# Shaping a helical minibinder against septicolysin

The starting design is an 88-residue minibinder that lays its first and third helices against a mostly helical surface of its target, septicolysin from Bacillales. All structures and binding outcomes here are computed predictions, not measurements.

Target sequence: MKLAEALLERADLQKRLAQMSGRLERSAVIQEGEEPPEDPQSLLKEMKRSFKKLEELVGRIQKANALTELQPYGMLSDALVKRDMLMQKRQMLQALADQASLVEGRYSMSEIRRVPTVSVRKLQKEIDDLSKEYRILDTMIQQANWLTELD

Starting binder sequence: DDDDDDFERIFRIFKKNQKKTFEPMEEFVRRLRRAKRGRGDDSPRPFRNMEKLIREMKDALEKSKDPEEFADAFDEYFDEFQEEIARL

Predicted starting complex, target first:
Amino acid sequence: MKLAEALLERADLQKRLAQMSGRLERSAVIQEGEEPPEDPQSLLKEMKRSFKKLEELVGRIQKANALTELQPYGMLSDALVKRDMLMQKRQMLQALADQASLVEGRYSMSEIRRVPTVSVRKLQKEIDDLSKEYRILDTMIQQANWLTELD
Amino acid sequence: DDDDDDFERIFRIFKKNQKKTFEPMEEFVRRLRRAKRGRGDDSPRPFRNMEKLIREMKDALEKSKDPEEFADAFDEYFDEFQEEIARL
Repeated sequence: MKLAEALLERADLQKRLAQMSGRLERSAVIQEGEEPPEDPQSLLKEMKRSFKKLEELVGRIQKANALTELQPYGMLSDALVKRDMLMQKRQMLQALADQASLVEGRYSMSEIRRVPTVSVRKLQKEIDDLSKEYRILDTMIQQANWLTELD
Repeated sequence: DDDDDDFERIFRIFKKNQKKTFEPMEEFVRRLRRAKRGRGDDSPRPFRNMEKLIREMKDALEKSKDPEEFADAFDEYFDEFQEEIARL
């Protein structure tokens, strides 16, 4: 099984477990004389099986991320952290650029003017550079996920 | 920090590993289709879409003049490929 396939299976298991939470809640209590929509003991058994599968799969994924090299980033786990940091940094700079853009070129009839403290143009350049770096890194991660065999 | 060098490196890596990258993706789509048929669901459109997206990624690798053009096209096609899987 490829690491990419394992990541997709993990997402599917997590989605199914989230759906089972609602199914269990709906079957937890009934009016006297009625039957639950589903057998709660069967649902609990299915849930426990799914959590056992998820635990095993997550452990195998974490091991593969830690042991797969992806130069120049180090290990695949290092690349994943870098990708997350690039995304978060870009989001923060975009929010700042958006705020500074709202006041740019505006004039209030009040005596107190509001002015941007940062260059929107310079921020946009940095955002573009981060976006390009993110695309490069994500492409490398995606290839590594399809090349990596899961133990 | 030369952006052209970074994209050239990605392009070179993808070409070197082309068979090892795209063959598992193609086999995965075939396995998904067999599994759906075994459950009595023979809706061919999602699987045709996934196969087309793999072909577009392969074509972008072979025909792109610009490594940056390849990286952008690959990222877009791969996102669509993952979305098709999520809809299954």

The binder's Met25, Phe28 and Phe78 gather around target Trp146, while its Phe7, Ile10, Ile13 and Phe14 cover a stretch that includes target Ile136, Thr139, Met140 and Gln143. Salt bridges join binder Arg31, Glu68 and Asp72 to target Glu5, Lys132 and Arg135, respectively.

## Round 1: M25L and A71Y

Binder Met25, on helix 1, rests against target Trp146, and binder Ala71, on helix 3, grazes target Thr139. With M25L and A71Y together, predicted binding is greatly diminished.

The mutant has no reliable pose, so contacts cannot show which mutation is responsible.

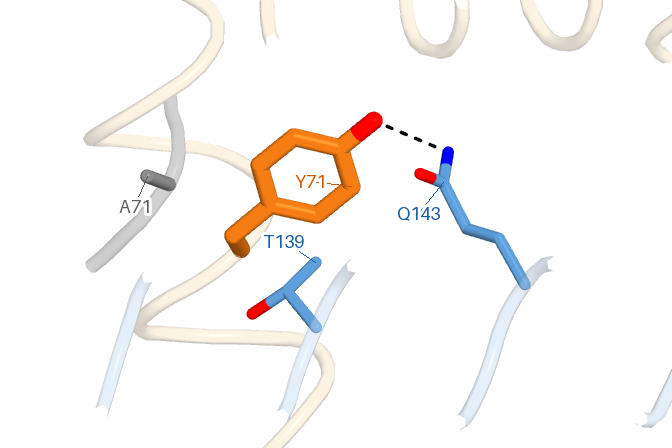
A71Y near target Thr139 and Gln143, with the old side chain gray, the new one orange and target residues blue. Throughout, dashed lines are the polar contacts of just the one model drawn; the text follows the consensus of the predictions, so the two can differ.

## Round 2: M25L and D75Y

M25L again replaces the methionine on target Trp146, while D75Y replaces a helix 3 aspartate close to target Asp138. The binder bearing both is predicted to stick far worse than the starting design.

Again it cannot be placed with confidence. Suspicion falls on the shared leucine, although each bulky tyrosine could also interfere.

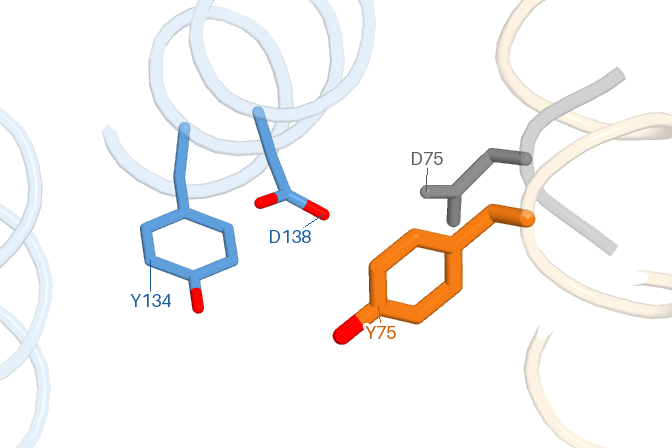
D75Y beside target Tyr134 and Asp138.

## Round 3: F28V

Binder Phe28, on helix 1, contacts target Glu5, Leu8 and Trp146. The complex with F28V is predicted to be looser than the starting one.

Valine reaches Glu5 and Trp146 but not Leu8. Binder Thr21 loses its hydrogen bond to target Gln143, which binder Ile13 now touches. The small side chain probably leaves the ring's space underfilled.

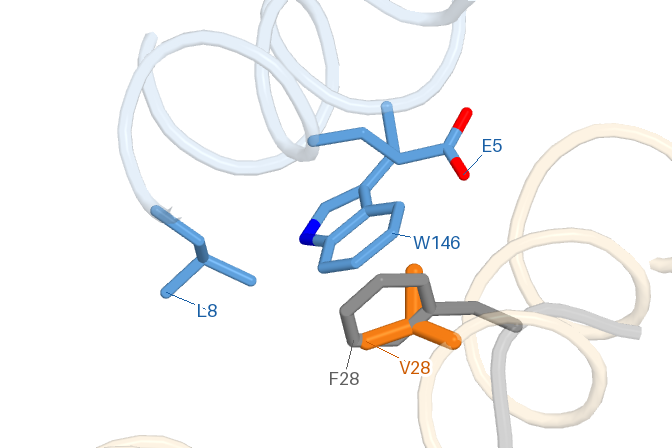
F28V with target Glu5, Leu8 and Trp146.

## Round 4: M25V

M25V puts a short, branched side chain where methionine meets target Trp146. If the binder undergoes this mutation, its complex is expected to form less readily.

Valine still touches the tryptophan, but binder Asn17 loses contact with target Leu147. Methionine's length and flexibility may let it fit the indole better.

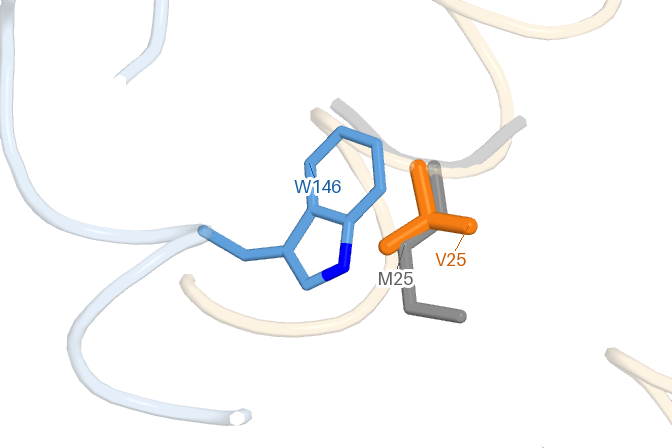
M25V beside target Trp146.

## Round 5: F28I

F28I exchanges the ring against target Glu5, Leu8 and Trp146 for an aliphatic side chain larger than valine. Its computed effect is unfavorable for binding.

Isoleucine keeps the same partners, so reaching Leu8 is not enough. A broad aromatic face may fit this patch better than either branched replacement.

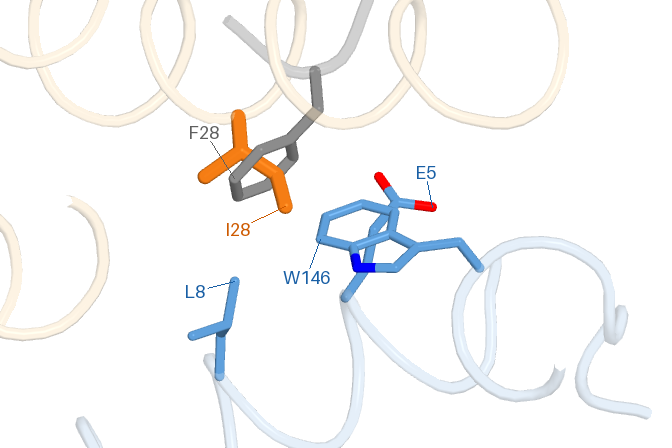
F28I with target Glu5, Leu8 and Trp146.

## Round 6: M25L

Leucine now replaces the methionine against target Trp146 with no accompanying mutation. Should M25L be made, recognition of the target is predicted to deteriorate sharply.

No dependable pose emerges. M25L alone can therefore account for rounds 1 and 2, leaving the tyrosines' effects unknown. Together with valine's result, this suggests that the site prefers an unbranched chain.

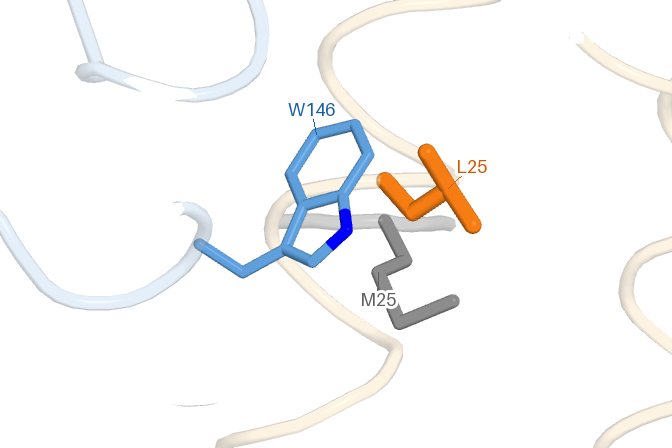
M25L beside target Trp146.

## Round 7: D3E

Binder Asp3, early in helix 1, has no lasting contact with the target. In the D3E mutant, predicted binding is essentially preserved.

The glutamate approaches the like-charged target Asp129. Elsewhere, binder Ala86 gains a backbone hydrogen bond to target Lys15, and binder Glu68 loses its salt bridge to target Lys132. These changes may offset one another, and the mutation is not kept.

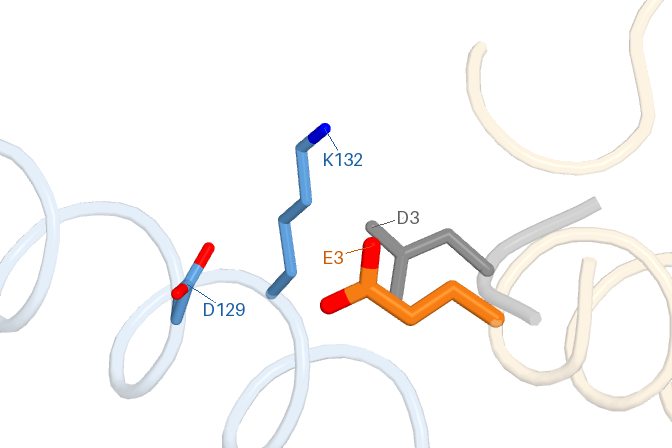
D3E near target Asp129 and Lys132.

## Round 8: I85P

Binder Ile85, late in helix 3, leans on target Leu8. The binder bearing I85P is predicted to stick less well than the starting design.

Proline makes no persistent target contact, and the pose shifts: binder Asp75 pairs with target Arg135, while binder Glu68 loses its bridge to target Lys132. Besides giving up a hydrophobic contact, proline lacks an amide hydrogen and may disturb the helix.

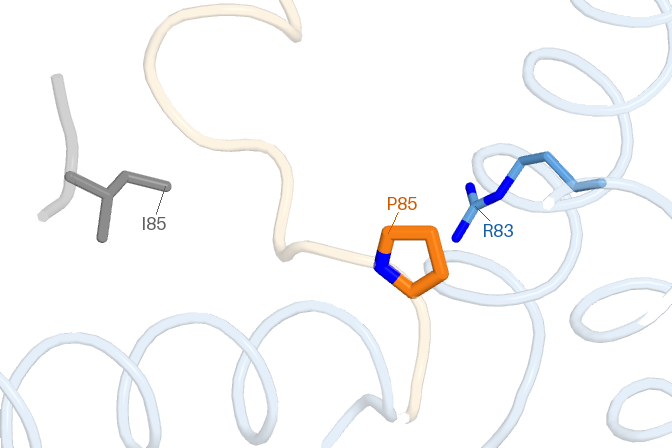
I85P near target Arg83, with the old binder overlaid on the new pose.

## Round 9: R31V

Binder Arg31, on helix 1, forms a salt bridge with target Glu5. With R31V, the modelled complex is likely looser than with the starting design, still the best design so far.

Valine has no regular partner on the target. The cost probably comes from losing arginine's reach and positive charge.

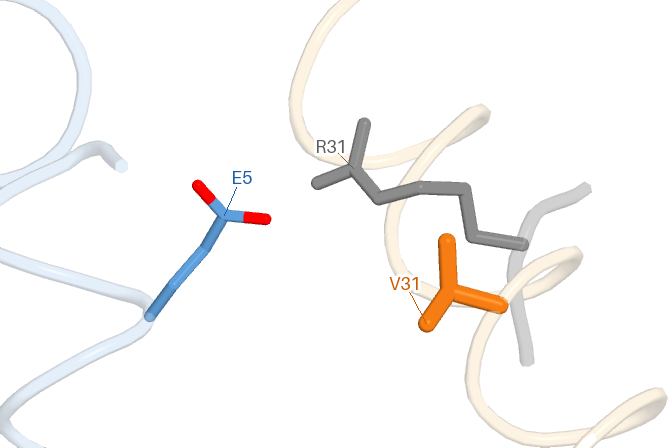
R31V near target Glu5.

## Round 10: D75S

Binder Asp75 holds its negative charge close to that of target Asp138. With D75S, the complex is expected to form more readily, and this becomes the best design so far.

Serine only brushes target Arg135, Asp138 and Thr139, so relief of charge repulsion is a plausible cause. New contacts may also help: binder Ile10 meets target Pro72, and binder Phe14 meets target Met140.

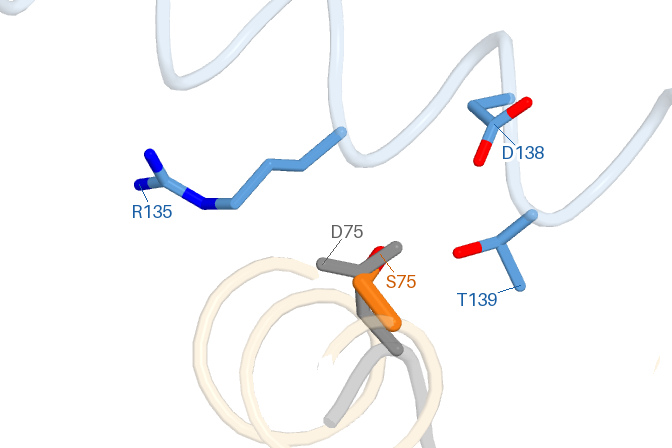
D75S with target Arg135, Asp138 and Thr139.

## Round 11: F7W and F28M

On helix 1 of the D75S design, Phe7 contacts target Lys132, Glu133 and Ile136, and Phe28 contacts target Glu5, Leu8 and Trp146. The combined effect of F7W and F28M is computed to be unfavorable for binding.

Tryptophan loses Glu133, while methionine keeps its predecessor's partners. Binder Ile10 leaves target Pro72 and Tyr73, and binder Phe14 leaves target Met140. Added bulk at position 7 or the missing ring at 28 could be responsible.

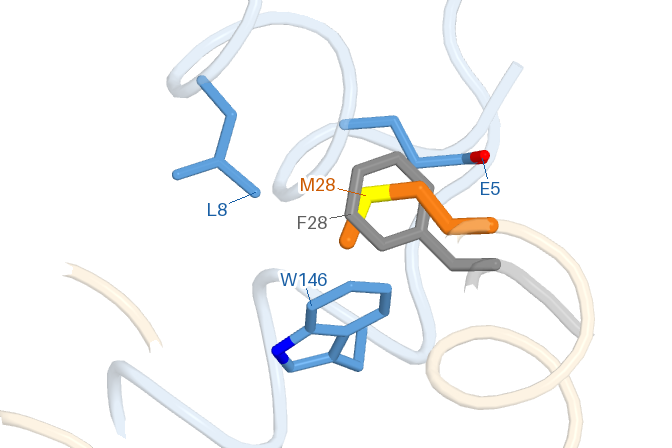
F28M with target Glu5, Leu8 and Trp146.

## Round 12: I13M and K20R

On helix 1, binder Ile13 lightly touches target Met140 and Gln143, and binder Lys20 lies against target Leu147. Should I13M and K20R be made, predicted recognition continues about unaltered, and neither is kept.

Binder Met13 gains a backbone hydrogen bond to Gln143 as binder Phe14 loses one, and binder Ile10 leaves target Pro72 and Tyr73. Arginine stays on Leu147, probably because its aliphatic stem serves as lysine's does.

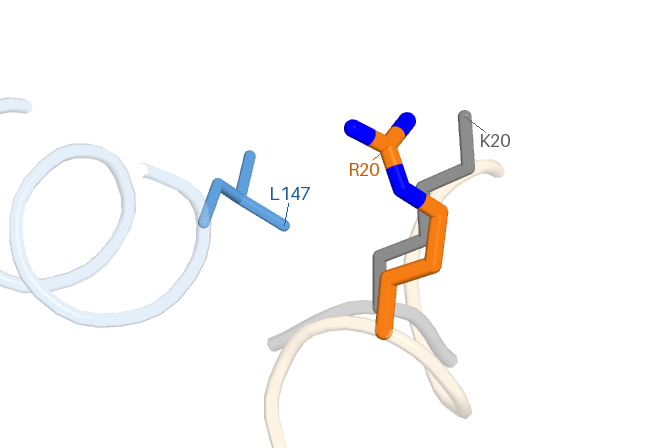
K20R beside target Leu147.

## Round 13: P24N

Binder Pro24, within helix 1, touches target Lys2. In the P24N mutant, predicted binding is enhanced, and the mutation is carried forward with D75S.

Asparagine hydrogen-bonds to the backbone of target Trp146, and binder Thr21 settles against that residue. Target Gln143 gains a contact from binder Asn17 and a hydrogen bond from binder Gln18. Meanwhile, binder Phe7 leaves target Ile136, and binder Ile10 leaves target Pro72 and Tyr73. The gain may reflect the new hydrogen bonds, a more regular helix without proline, or both.

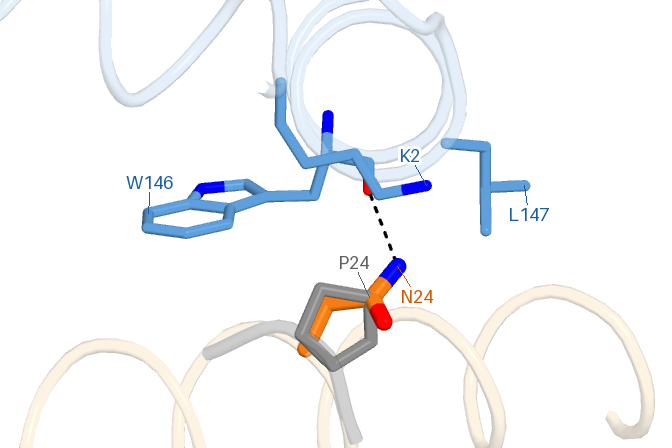
P24N with target Lys2, Trp146 and Leu147.

## Round 14: Q18M and F28Y

On helix 1, binder Gln18 hydrogen-bonds to target Gln143, and binder Phe28 sits among target Glu5, Leu8 and Trp146. The binder bearing Q18M and F28Y is predicted to stick better than the best design so far, and both are kept.

Methionine packs against Gln143 in place of the hydrogen bond, and tyrosine retains the ring's partners. The result fits an aromatic preference at position 28, but neither mutation can be credited alone.

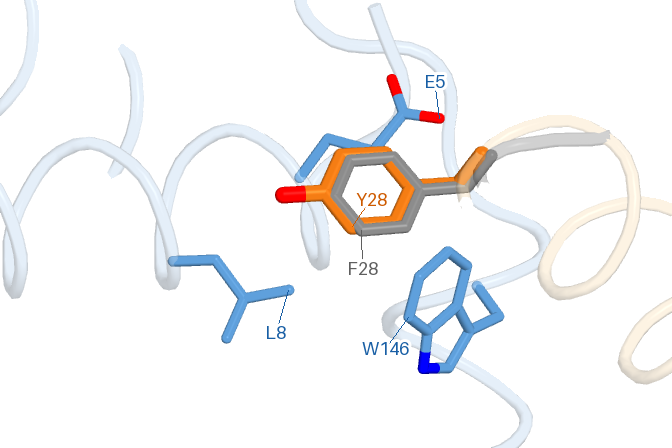
F28Y with target Glu5, Leu8 and Trp146.

## Round 15: E68D

Binder Glu68, on helix 3, forms a salt bridge with target Lys132 and touches target Ile136. With E68D, the complex is predicted to be about as tight as with the best design so far.

Aspartate keeps both interactions and also packs against Lys132, suggesting that either acid can reach. Glutamate is retained.

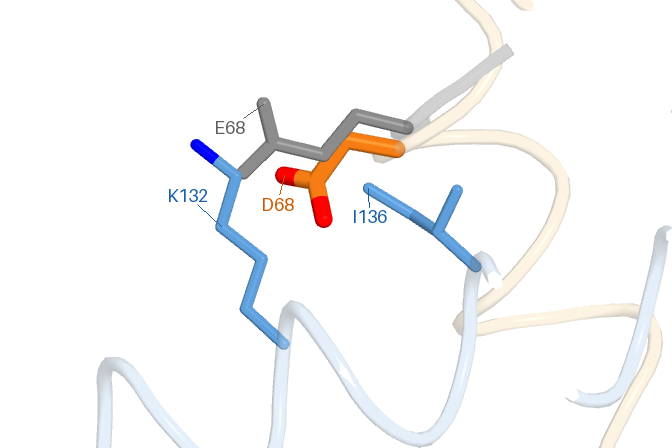
E68D with target Lys132 and Ile136.

## Round 16: T21A

Binder Thr21, on helix 1, rests on target Trp146. If the binder undergoes T21A, its complex is expected to form about as readily, and the mutation is not kept.

Alanine contacts target Leu147 instead, and binder Asn24 picks up target Lys2, which may compensate for the smaller side chain.

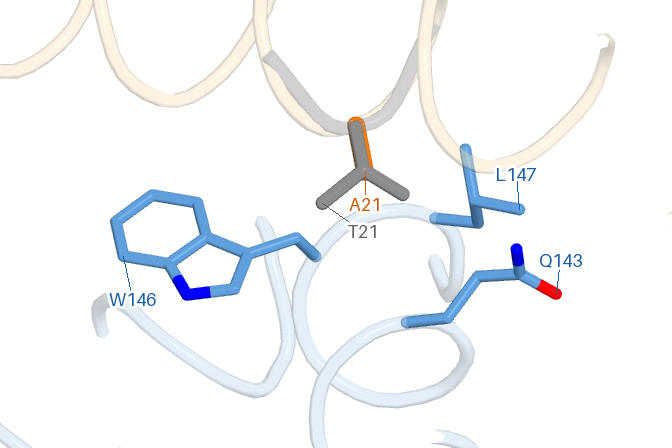
T21A with target Gln143, Trp146 and Leu147.

## What septicolysin wants from a binder

The best design overall carries Q18M, P24N, F28Y and D75S. It has a confidently modelled interface and is predicted to bind far better than the start.

Final binder sequence: DDDDDDFERIFRIFKKNMKKTFENMEEYVRRLRRAKRGRGDDSPRPFRNMEKLIREMKDALEKSKDPEEFADAFSEYFDEFQEEIARL

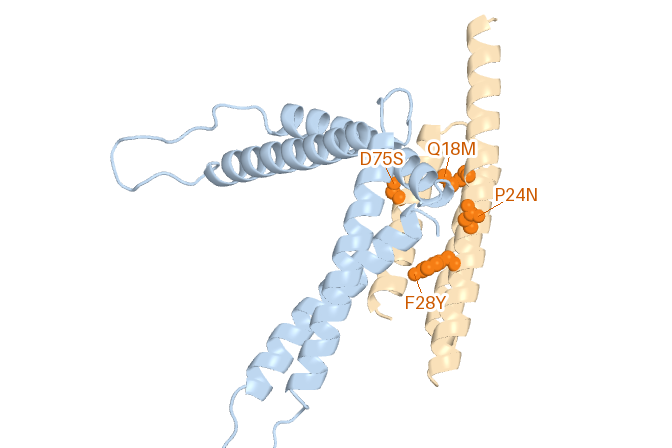
The final complex, with the target pale blue, the binder pale orange and side chains that differ from the start as orange spheres.

The predictions favor a binder that surrounds target Trp146 with a flexible methionine at position 25, an aromatic ring at 28 and an asparagine at 24 that bonds to the target backbone. Binder Phe78 completes this cluster, and binder Phe14, Phe70 and Phe74 cover target Thr139, although these four positions are untested. Binder Met18, favored in combination with Tyr28, lies on target Gln143, and binder Ile85 supplies a hydrophobic contact with target Leu8.

They also favor complementary charge: arginine at binder position 31 for target Glu5, either acid at 68 for target Lys132, and a small, neutral serine at 75 beside target Asp138. Binder Asp72, also untested, pairs with target Arg135. Binder positions 3, 13, 20 and 21 tolerate the modest changes tried. The predicted liabilities to avoid are leucine or valine at 25, branched aliphatic residues at 28, proline at 24 or 85, loss of the arginine at 31, and a negative charge facing target Asp138.